Reading an antibody interface one variant at a time

The starting design is an antibody Fv that sits against a mostly helical surface of an RNA polymerase sigma-70 region 4 domain-containing protein. All structures and binding effects described here are predicted by computation, not measured in a laboratory.

Target sequence: MKNTYQLELNKIENKLVVGSAKLLSKVAEAVNDLQNKKPSTKEKQNLLEEIKVGLKAYQELEVLKLHFKGVPNKTIAIDFGLSEARISQLLKKTKAEWLK

Starting design: VH: QVQLQESGGGLVNLGGSMTLSCVASGFTFSKYAMSWVRQTPEKTLELVAAISDDGSDTYYPDTLKGRVTISRDNAKKTLYLQMSSLNFEDTALYYCARARLFSYLVAYWGQGTTVTVSS VL: DIELTQSPPSLPVSLGDQVSISCRSSQSLQDRYGFRYLHWYLQKPGQSPKLVIYKTVLRDSGVPDRFSGSGSGTDFTLKISRVAAEDLGLYFCSQTLDLLQTFGSGTKLEIK

Here is the predicted structure of the unmutated complex.
Amino acid sequence: MKNTYQLELNKIENKLVVGSAKLLSKVAEAVNDLQNKKPSTKEKQNLLEEIKVGLKAYQELEVLKLHFKGVPNKTIAIDFGLSEARISQLLKKTKAEWLK
Amino acid sequence: QVQLQESGGGLVNLGGSMTLSCVASGFTFSKYAMSWVRQTPEKTLELVAAISDDGSDTYYPDTLKGRVTISRDNAKKTLYLQMSSLNFEDTALYYCARARLFSYLVAYWGQGTTVTVSS
Amino acid sequence: DIELTQSPPSLPVSLGDQVSISCRSSQSLQDRYGFRYLHWYLQKPGQSPKLVIYKTVLRDSGVPDRFSGSGSGTDFTLKISRVAAEDLGLYFCSQTLDLLQTFGSGTKLEIK
């Protein structure tokens, strides 16, 4: 029970770390394109939307990572400048998306 | 100017082995994921292998796993491909390829080195 | 593996024509966030492939604005509004939804 529970937590943490890294890479690519590729106005709008979506998804994964590390919702809320209710909503959404 | 110079191709025997090399210049080699992509005589493009910027992760198509190894030496700015158990379907033009920064999407291609498998 | 089927396999044109090349994927190339992982390459005769369009709509550096990409889900299109001589060659679509990049069957753009 204890070893199985800890092994499952390690798998979840690894999945979230990998997911967060992939989102940051997508954001970094879009930022690099804005800075260095001289995009058209339409291309700029596409890149800005990618950045917005990627950063939002990254924040949601960071909240979920802290949750699985055992950080209380009140502490997460303070660290992110959000309400506990908002943290609870984010956790419910993000668990449904990332956990089975 | 980005340059990728492949070498090590040629005629190889059925069932044999080969090692290809690619020397890179004109960019910071250690920041980019790299790939080997081959083009068959029928002009079909196939990923052979990919490797992360620091070499810690490697990726292979299932059909090639077990007989292909990609590696890199960031100090020498050199990418390598080792293949064994060569068959006629491995006859192709082998490209060294650099991905886009922060990505595995192939963006820059060398000139290629030809491998011909014969009996 | 994700299969990519291009049509037509050969496209004879006159210079100045507007043309479209299609790419169809065996599964959606759009992830849960709406990112689209379909790209286009041009291989001119005797040359290595060059990236033209990435992430469906973004032109690579130095690609003229007569090139545009569109599509979502499984169906994607490359358009060239006024074909120039330097646009002739073999076009490949490609996907990076997973880490195993795969390539389409190819479309040869050639003078009629």
């Amino acid at each position: 029970m204890k070893n199985t529970y800890q092994l499952e937590l390690n798998k979840i943490e690894n999945k979230l770390v990998v997911g967060s890294a992939k989102l940051l890479s997508k954001v970094a690519e879009a930022v690099n394109d804005l800075q260095n590729k001289k995009p058209s106005t339409k291309e700029k709008q596409n890149l800005l939307e990618e950045i917005k979506v990627g950063l939002k998804a990254y924040q949601e994964l960071e909240v979920l990572k802290l949750h699985f590390k055992g950080v209380p919702n009140k502490t997460i809320a303070i660290d992110f400048g959000l309400s506990e209710a908002r943290i609870s909503q984010l956790l419910k959404k993000t668990k449904a998306e990332w956990l089975k | 100017q980005v340059q990728l110079q492949e070498s090590g191709g040629g005629l190889v025997n059925l069932g044999g082995s080969m090692t290809l090399s690619c020397v890179a210049s004109g960019f910071t080699f250690s920041k980019y994921a790299m790939s080997w992509v081959r083009q068959t005589p029928e002009k079909t493009l196939e990923l052979v292998a990919a490797i992360s910027d620091d070499g810690s992760d490697t990726y292979y198509p299932d059909t090639l796993k077990g007989r292909v190894t990609i590696s890199r030496d960031n100090a020498k700015k050199t990418l390598y491909l080792q293949m064994s158990s060569l068959n006629f379907e491995d006859t192709a033009l082998y490209y060294c390829a650099r991905a886009r920064l922060f990505s595995y999407l192939v963006a820059y291609w060398g000139q290629g080195t030809t491998v011909t498998v014969s009996s | 593996d994700i299969e990519l089927t291009q049509s037509p396999p050969s496209l004879p044109v006159s210079l100045g024509d507007q043309v479209s090349i299609s790419c169809r994927s065996s599964q959606s190339l759009q992830d849960r966030y709406g990112f689209r992982y379909l790209h286009w390459y041009l291989q001119k005769p005797g040359q290595s492939p060059k990236l033209v369009i990435y992430k469906t709509v973004l032109r690579d550096s130095g690609v003229p604005d007569r090139f545009s990409g569109s599509g979502s889900g499984t169906d994607f299109t490359l358009k060239i509004s006024r074909v120039a001589a330097e646009d002739l060659g073999l076009y490949f679509c490609s996907q990076t939804l997973d880490l195993l990049q795969t390539f389409g069957s190819g479309t040869k753009l050639e003078i009629k």

Residues are numbered sequentially along each chain, not by an antibody convention, and antibody residues are marked heavy or light.

The heavy chain binds through CDR-H3. Heavy R100 forms salt bridges with target E29 and D33, close to the like-charged K37, while heavy F102 rests on target A28, E29 and N32. In CDR-L1, light D31, F35 and Y37 surround target K26, and light R32 and Y33 reach toward target W98 and A57, respectively. Framework residue light Y54 hydrogen-bonds to target D33. In CDR-L2, light K55 pairs with target E50, light L58 lies on target E43 and L47, and light R59 pairs with E43.

Each variant is compared with the reference, the best design so far, and its mutations are kept only if it becomes the new reference.

1. Heavy F102W with light D31Q/F35L underperforms in silico by a wide margin. The variant cannot be placed reliably on the target. It enlarges the ring over target A28, E29 and N32, removes the charge paired with target K26, and takes away the ring lying on K26 and E50. Any of these could be responsible.

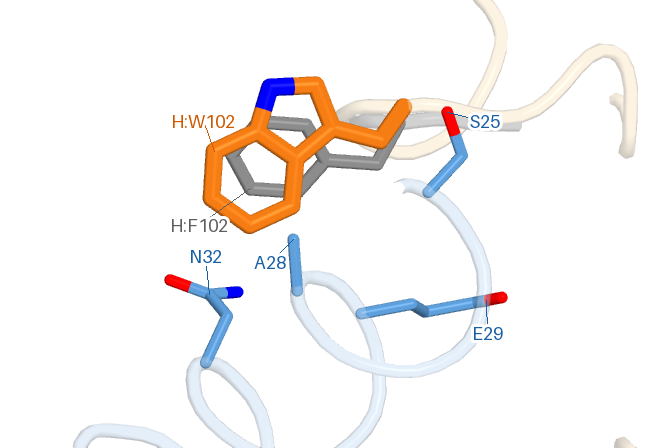
Heavy F102W near target A28, E29 and N32, laid onto the earlier design's pose, with the old side chain gray, the new one orange and target residues blue. The close-ups each come from a single predicted structure, whose polar contacts are dashed; the text goes by what most predictions agree on, which may be fewer bonds.

2. With heavy F102N, predicted affinity is lower. No dependable binding geometry emerges. Asparagine is small and polar, so it probably cannot replace the broad face that phenylalanine presents to target A28, E29 and N32.

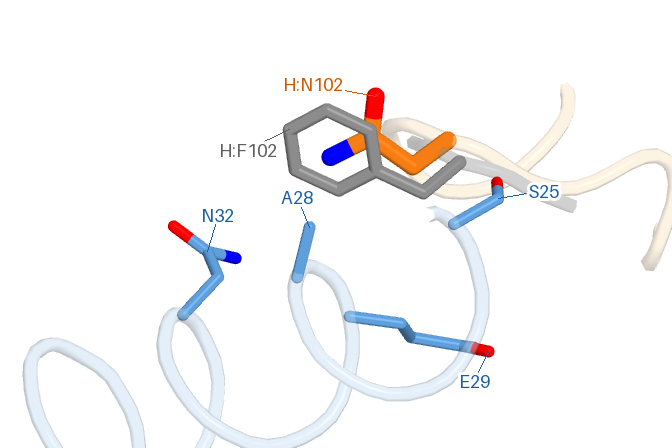
Heavy F102N beside target S25, A28, E29 and N32.

3. Light V57I leaves predicted affinity about the same. Both side chains rest against target N46, and the extra carbon finds no new partner. The starting design remains the reference.

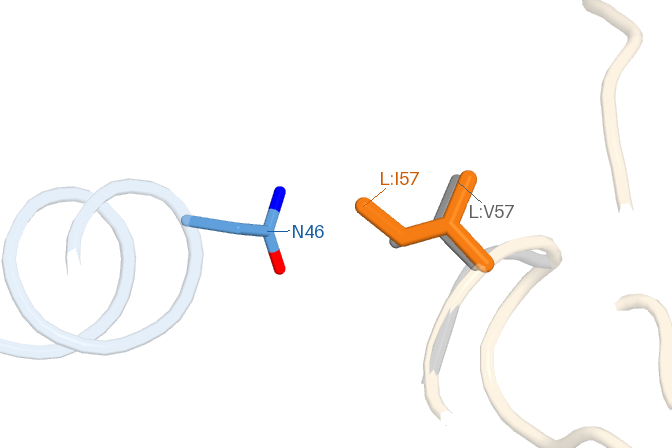
Light V57I beside target N46.

4. Light L58T is strongly disfavored by the calculation. The model no longer settles on a pose. Leucine covers target E43 and L47, and the shorter, more polar threonine likely covers too little of that surface. Even a charged residue such as glutamate offers a hydrocarbon stem to pack against.

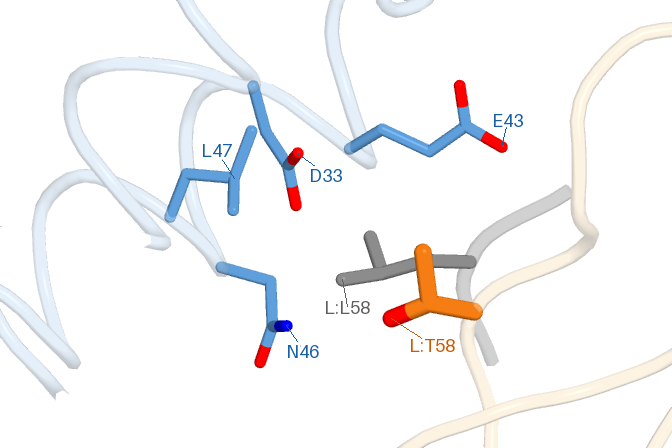
Light L58T with target E43, N46 and L47.

5. Heavy F102Q with light L58I gives much lower predicted affinity. Placement on the target is again uncertain. Glutamine removes the heavy-chain ring from target A28, E29 and N32, while isoleucine branches closer to the backbone than leucine and may fit target E43 and L47 differently. The two effects cannot be separated.

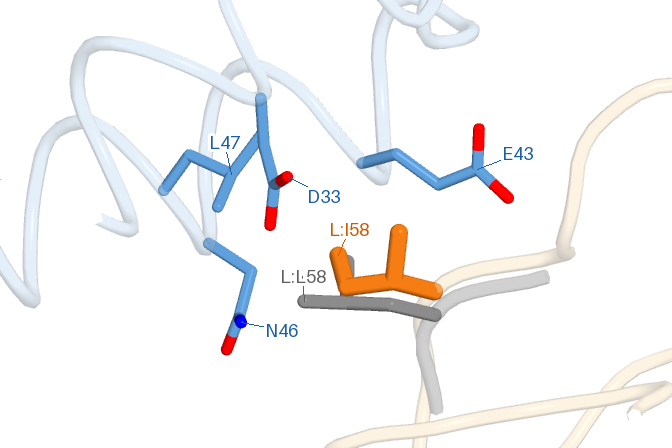
Light L58I with target E43, N46 and L47.

6. Heavy D57E with light L58Y outperforms the reference in silico and replaces it. Light Y58 keeps the packing on target E43 and L47, extends it to N46 and E50, and hydrogen-bonds to E50 and the L47 backbone. The salt bridge from light R59 to target E43 is lost. Heavy position 57 has no lasting target contact before or after, so the tyrosine is the likelier source of the gain, though it is not tested alone.

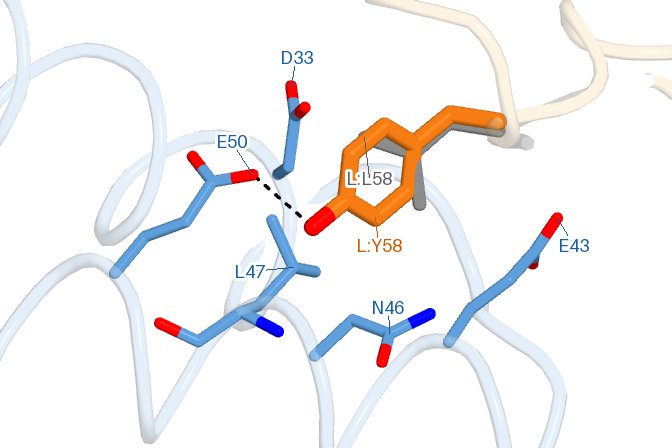
Light L58Y with target E43, N46, L47 and E50.

7. Predicted affinity falls sharply with heavy R100S. Serine only grazes target E29, losing arginine's salt bridges to E29 and D33, and heavy F102 slips off target N32. New contacts form, including salt bridges from light K55 to target D33 and light D60 to target K37, but do not compensate. The acidic pair appears to need a long, positive side chain here.

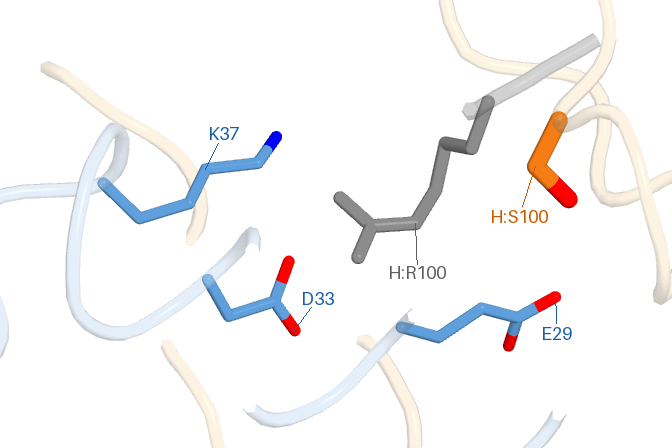
Heavy R100S with target E29, D33 and K37.

8. Heavy L101F with light Y58F is heavily disfavored by the calculation. Light F58 covers the same target residues as tyrosine but loses the hydrogen bonds to E50 and the L47 backbone. Heavy F101 packs against target N32, which leucine only brushes, while heavy F102 loses that contact. The missing hydroxyl, a disturbed CDR-H3 or both could explain the drop.

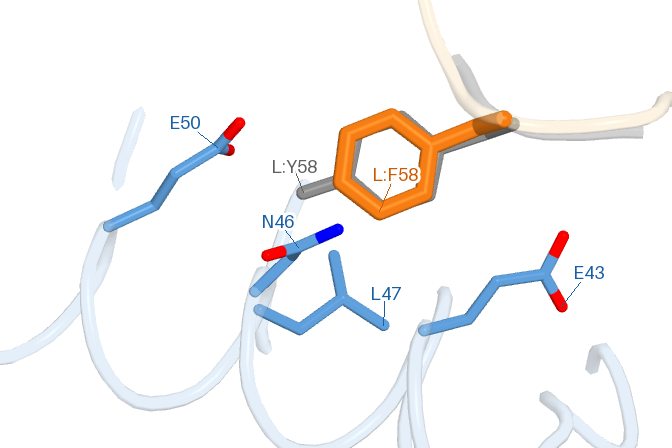
Light Y58F with target E43, N46, L47 and E50.

9. Light R36K/Y58I underperforms badly in silico. Light I58 reaches only target E43 and L47, giving up tyrosine's hydrogen bonds and its packing on N46 and E50. Added salt bridges, light R59 to target E43 and light K55 to target D33, do not rescue it. Light position 36 has no steady contact with either side chain, which suggests position 58 as the main cause.

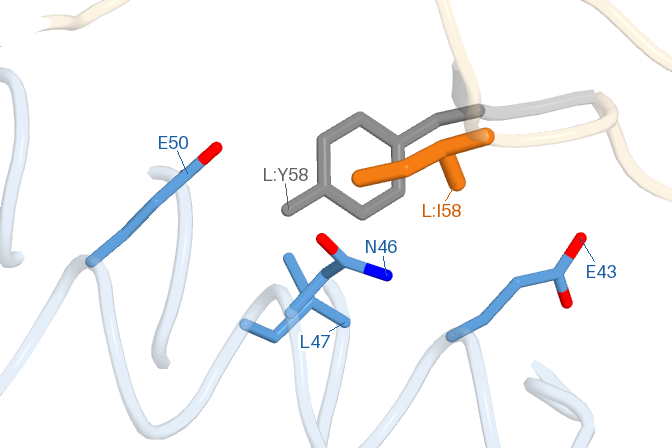
Light Y58I with target E43, N46, L47 and E50.

10. For heavy F102L with light Y37I, predicted affinity is lower. Heavy L102 keeps target A28 but loses E29 and N32, and light I37 scarcely reaches target K26. Light K55 gains a salt bridge to target D33. Both mutations trade a flat ring for a smaller branched group, and reduced packing at either site may matter.

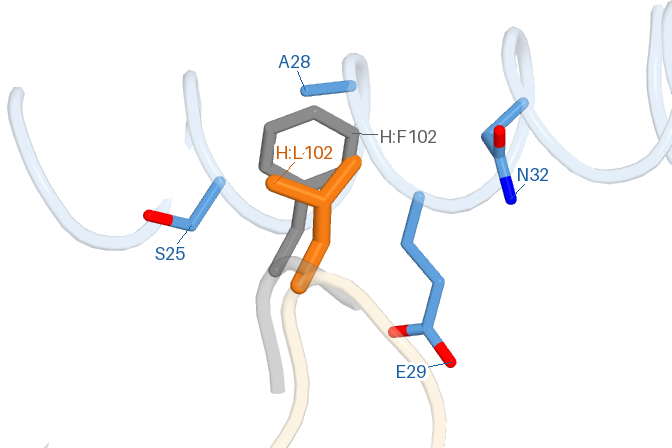
Heavy F102L beside target S25, A28, E29 and N32.

11. The calculation disfavors heavy R100K/F102L. Lysine preserves the salt bridges to target E29 and D33, though not arginine's packing on E29, and it no longer puts a like charge near target K37. Leucine covers target A28 and E29 but misses N32. Light D60 also gains a salt bridge to K37, so keeping charge pairs seems insufficient when packing shrinks.

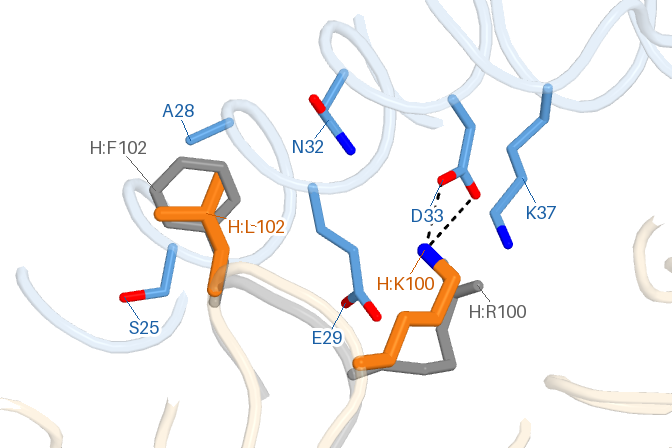
Heavy R100K/F102L with target A28, E29, N32, D33 and K37.

12. Heavy L101Y/F102L with light V57P yields far lower predicted affinity. The variant has no trustworthy pose to inspect. It moves the CDR-H3 ring away from the position covering target A28, E29 and N32, and adds a proline that could distort CDR-L2. Either is a plausible cause.

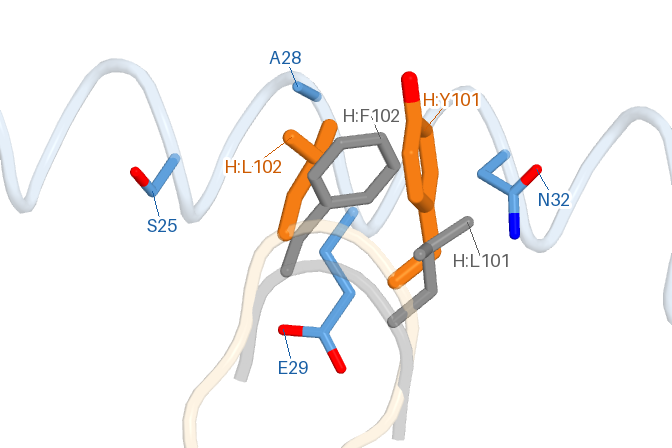
Heavy L101Y/F102L beside target S25, A28, E29 and N32.

13. Heavy R100N with light F35H/Y58R greatly underperforms in silico. Its binding mode is unresolved. It removes the charge facing target E29 and D33, puts a more polar ring over target K26 and E50, and replaces the tyrosine on target E43, N46, L47 and E50. Arginine might seem suited to those glutamates, but its own effect is hidden among the other changes.

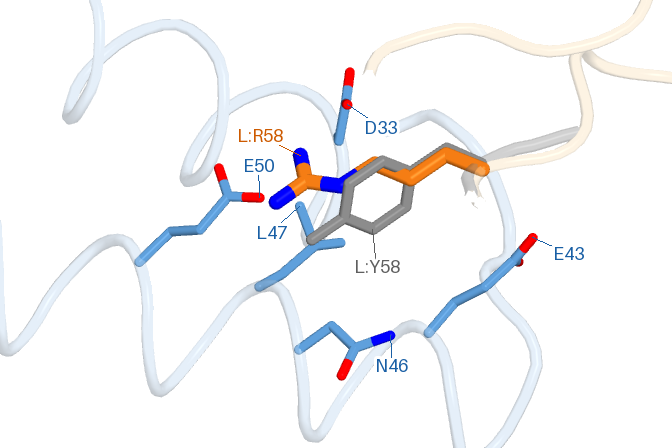
Light Y58R near target E43, N46, L47 and E50, laid onto the earlier design's pose.

14. Light R32Y is favored by the calculation and becomes the reference. Arginine packs on target E97 and hydrogen-bonds to its backbone. Tyrosine gives up that bond but lies against both E97 and K93. This single mutation suggests that a ring suits the two long side chains better, perhaps also because it removes a positive charge near K93.

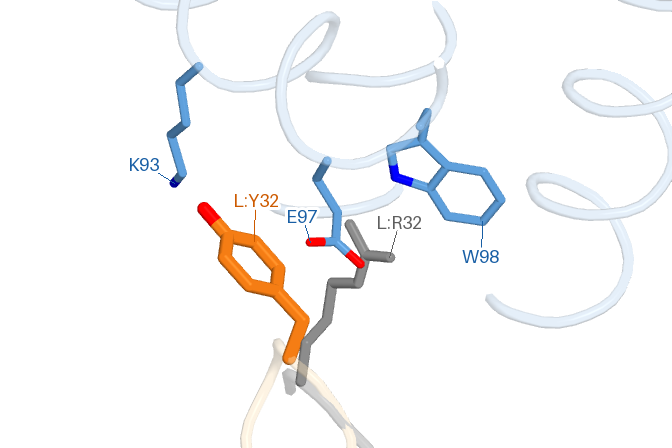
Light R32Y with target K93, E97 and W98.

15. Heavy F102Y with light L97Y makes no clear difference in silico. Heavy Y102 covers target A28, E29 and N32 just as phenylalanine does, and light position 97 makes no stable contact in either form. Light Y33 gains packing on target W98, without an evident benefit. The reference stays.

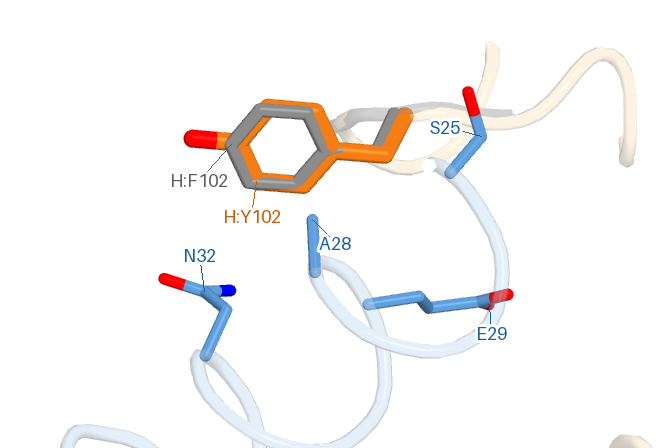
Heavy F102Y beside target S25, A28, E29 and N32.

16. With heavy F102Y and light T56I/V57I, predicted affinity is higher, and this variant becomes the reference. Heavy Y102 keeps the same partners, light I56 has no steady target contact, and light I57 packs on target N46, which valine only skims in the preceding reference. Elsewhere, light F35 gains target G54 and light R36 forms a salt bridge with target E50, while light Y33 loses target L23. Variants containing heavy F102Y or light V57I were neutral earlier, so the gain may come from light T56I or from the combination subtly repositioning the loops.

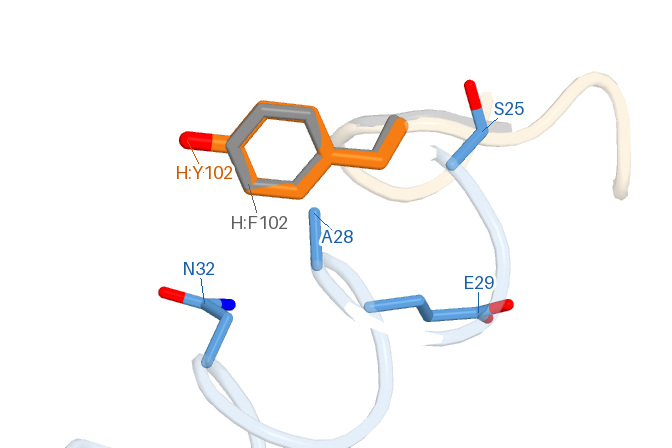
Heavy F102Y with target A28, E29 and N32.

17. Light K55L lowers predicted affinity drastically. The complex can no longer be modelled with confidence. Leucine cannot make lysine's salt bridge to target E50, and it puts a nonpolar group into an acidic neighborhood. That charge pair is probably an anchor.

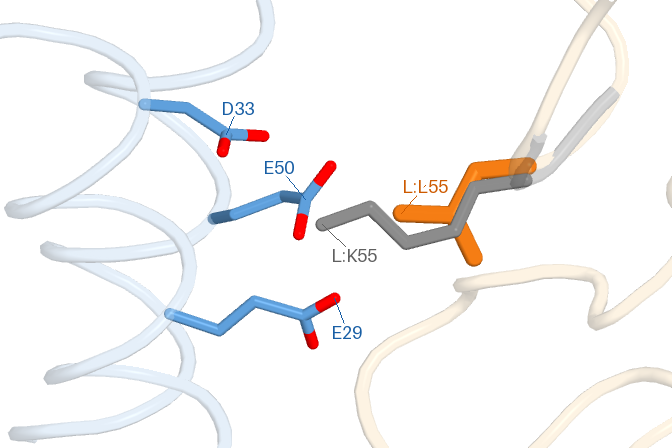
Light K55L near target E29, D33 and E50, laid onto the earlier design's pose.

18. Heavy Y102N with light Y37Q/S61K is strongly disfavored in silico. No convincing pose is found. The variant removes the ring on target A28, E29 and N32 and the ring that packs on and hydrogen-bonds to target K26, and it places a lysine near target K37. The result agrees with variant 2, although all three mutations may contribute.

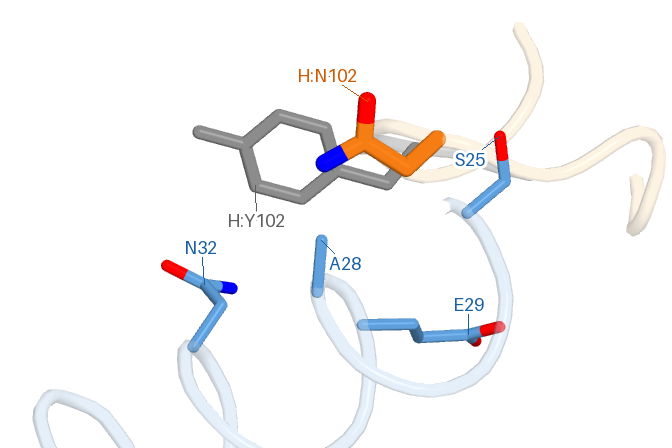
Heavy Y102N beside target S25, A28, E29 and N32.

The best design overall is variant 16, which carries heavy D57E/F102Y and light R32Y/T56I/V57I/L58Y. Its interface is modelled with confidence, and its predicted affinity is far higher than that of the starting design.

Final design: VH: QVQLQESGGGLVNLGGSMTLSCVASGFTFSKYAMSWVRQTPEKTLELVAAISDDGSETYYPDTLKGRVTISRDNAKKTLYLQMSSLNFEDTALYYCARARLYSYLVAYWGQGTTVTVSS VL: DIELTQSPPSLPVSLGDQVSISCRSSQSLQDYYGFRYLHWYLQKPGQSPKLVIYKIIYRDSGVPDRFSGSGSGTDFTLKISRVAAEDLGLYFCSQTLDLLQTFGSGTKLEIK

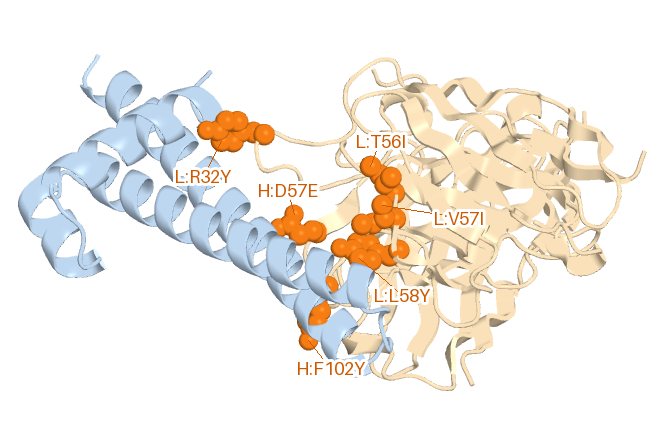
The whole final complex, with the target pale blue, the antibody pale orange and side chains that differ from the start shown as orange spheres.

For this target, the predictions favor positive charges at two acidic sites: arginine at heavy 100 against target E29 and D33, and lysine at light 55 against target E50. Light R36 also pairs with E50 in the final model.

Around those charges, they favor aromatic rings lying across the target's helices. Heavy 102 takes phenylalanine or tyrosine over target A28, E29 and N32. Light 58 does best with tyrosine, which spans target E43, N46, L47 and E50 and hydrogen-bonds to E50. Light 32 prefers tyrosine to arginine against target K93 and E97. Light F35 and Y37 cover target K26, although they are only ever changed alongside other residues. Light Y33 on target W98 and light Y54 on target D33 contribute contacts but are untested.

The calculations argue most directly against removing the charge at heavy 100 or light 55, and against small polar side chains at heavy 102 or light 58. Variants that exchange an interface ring for leucine or isoleucine also fare worse, always in combination with other mutations, and salt bridges gained elsewhere do not make up the predicted loss.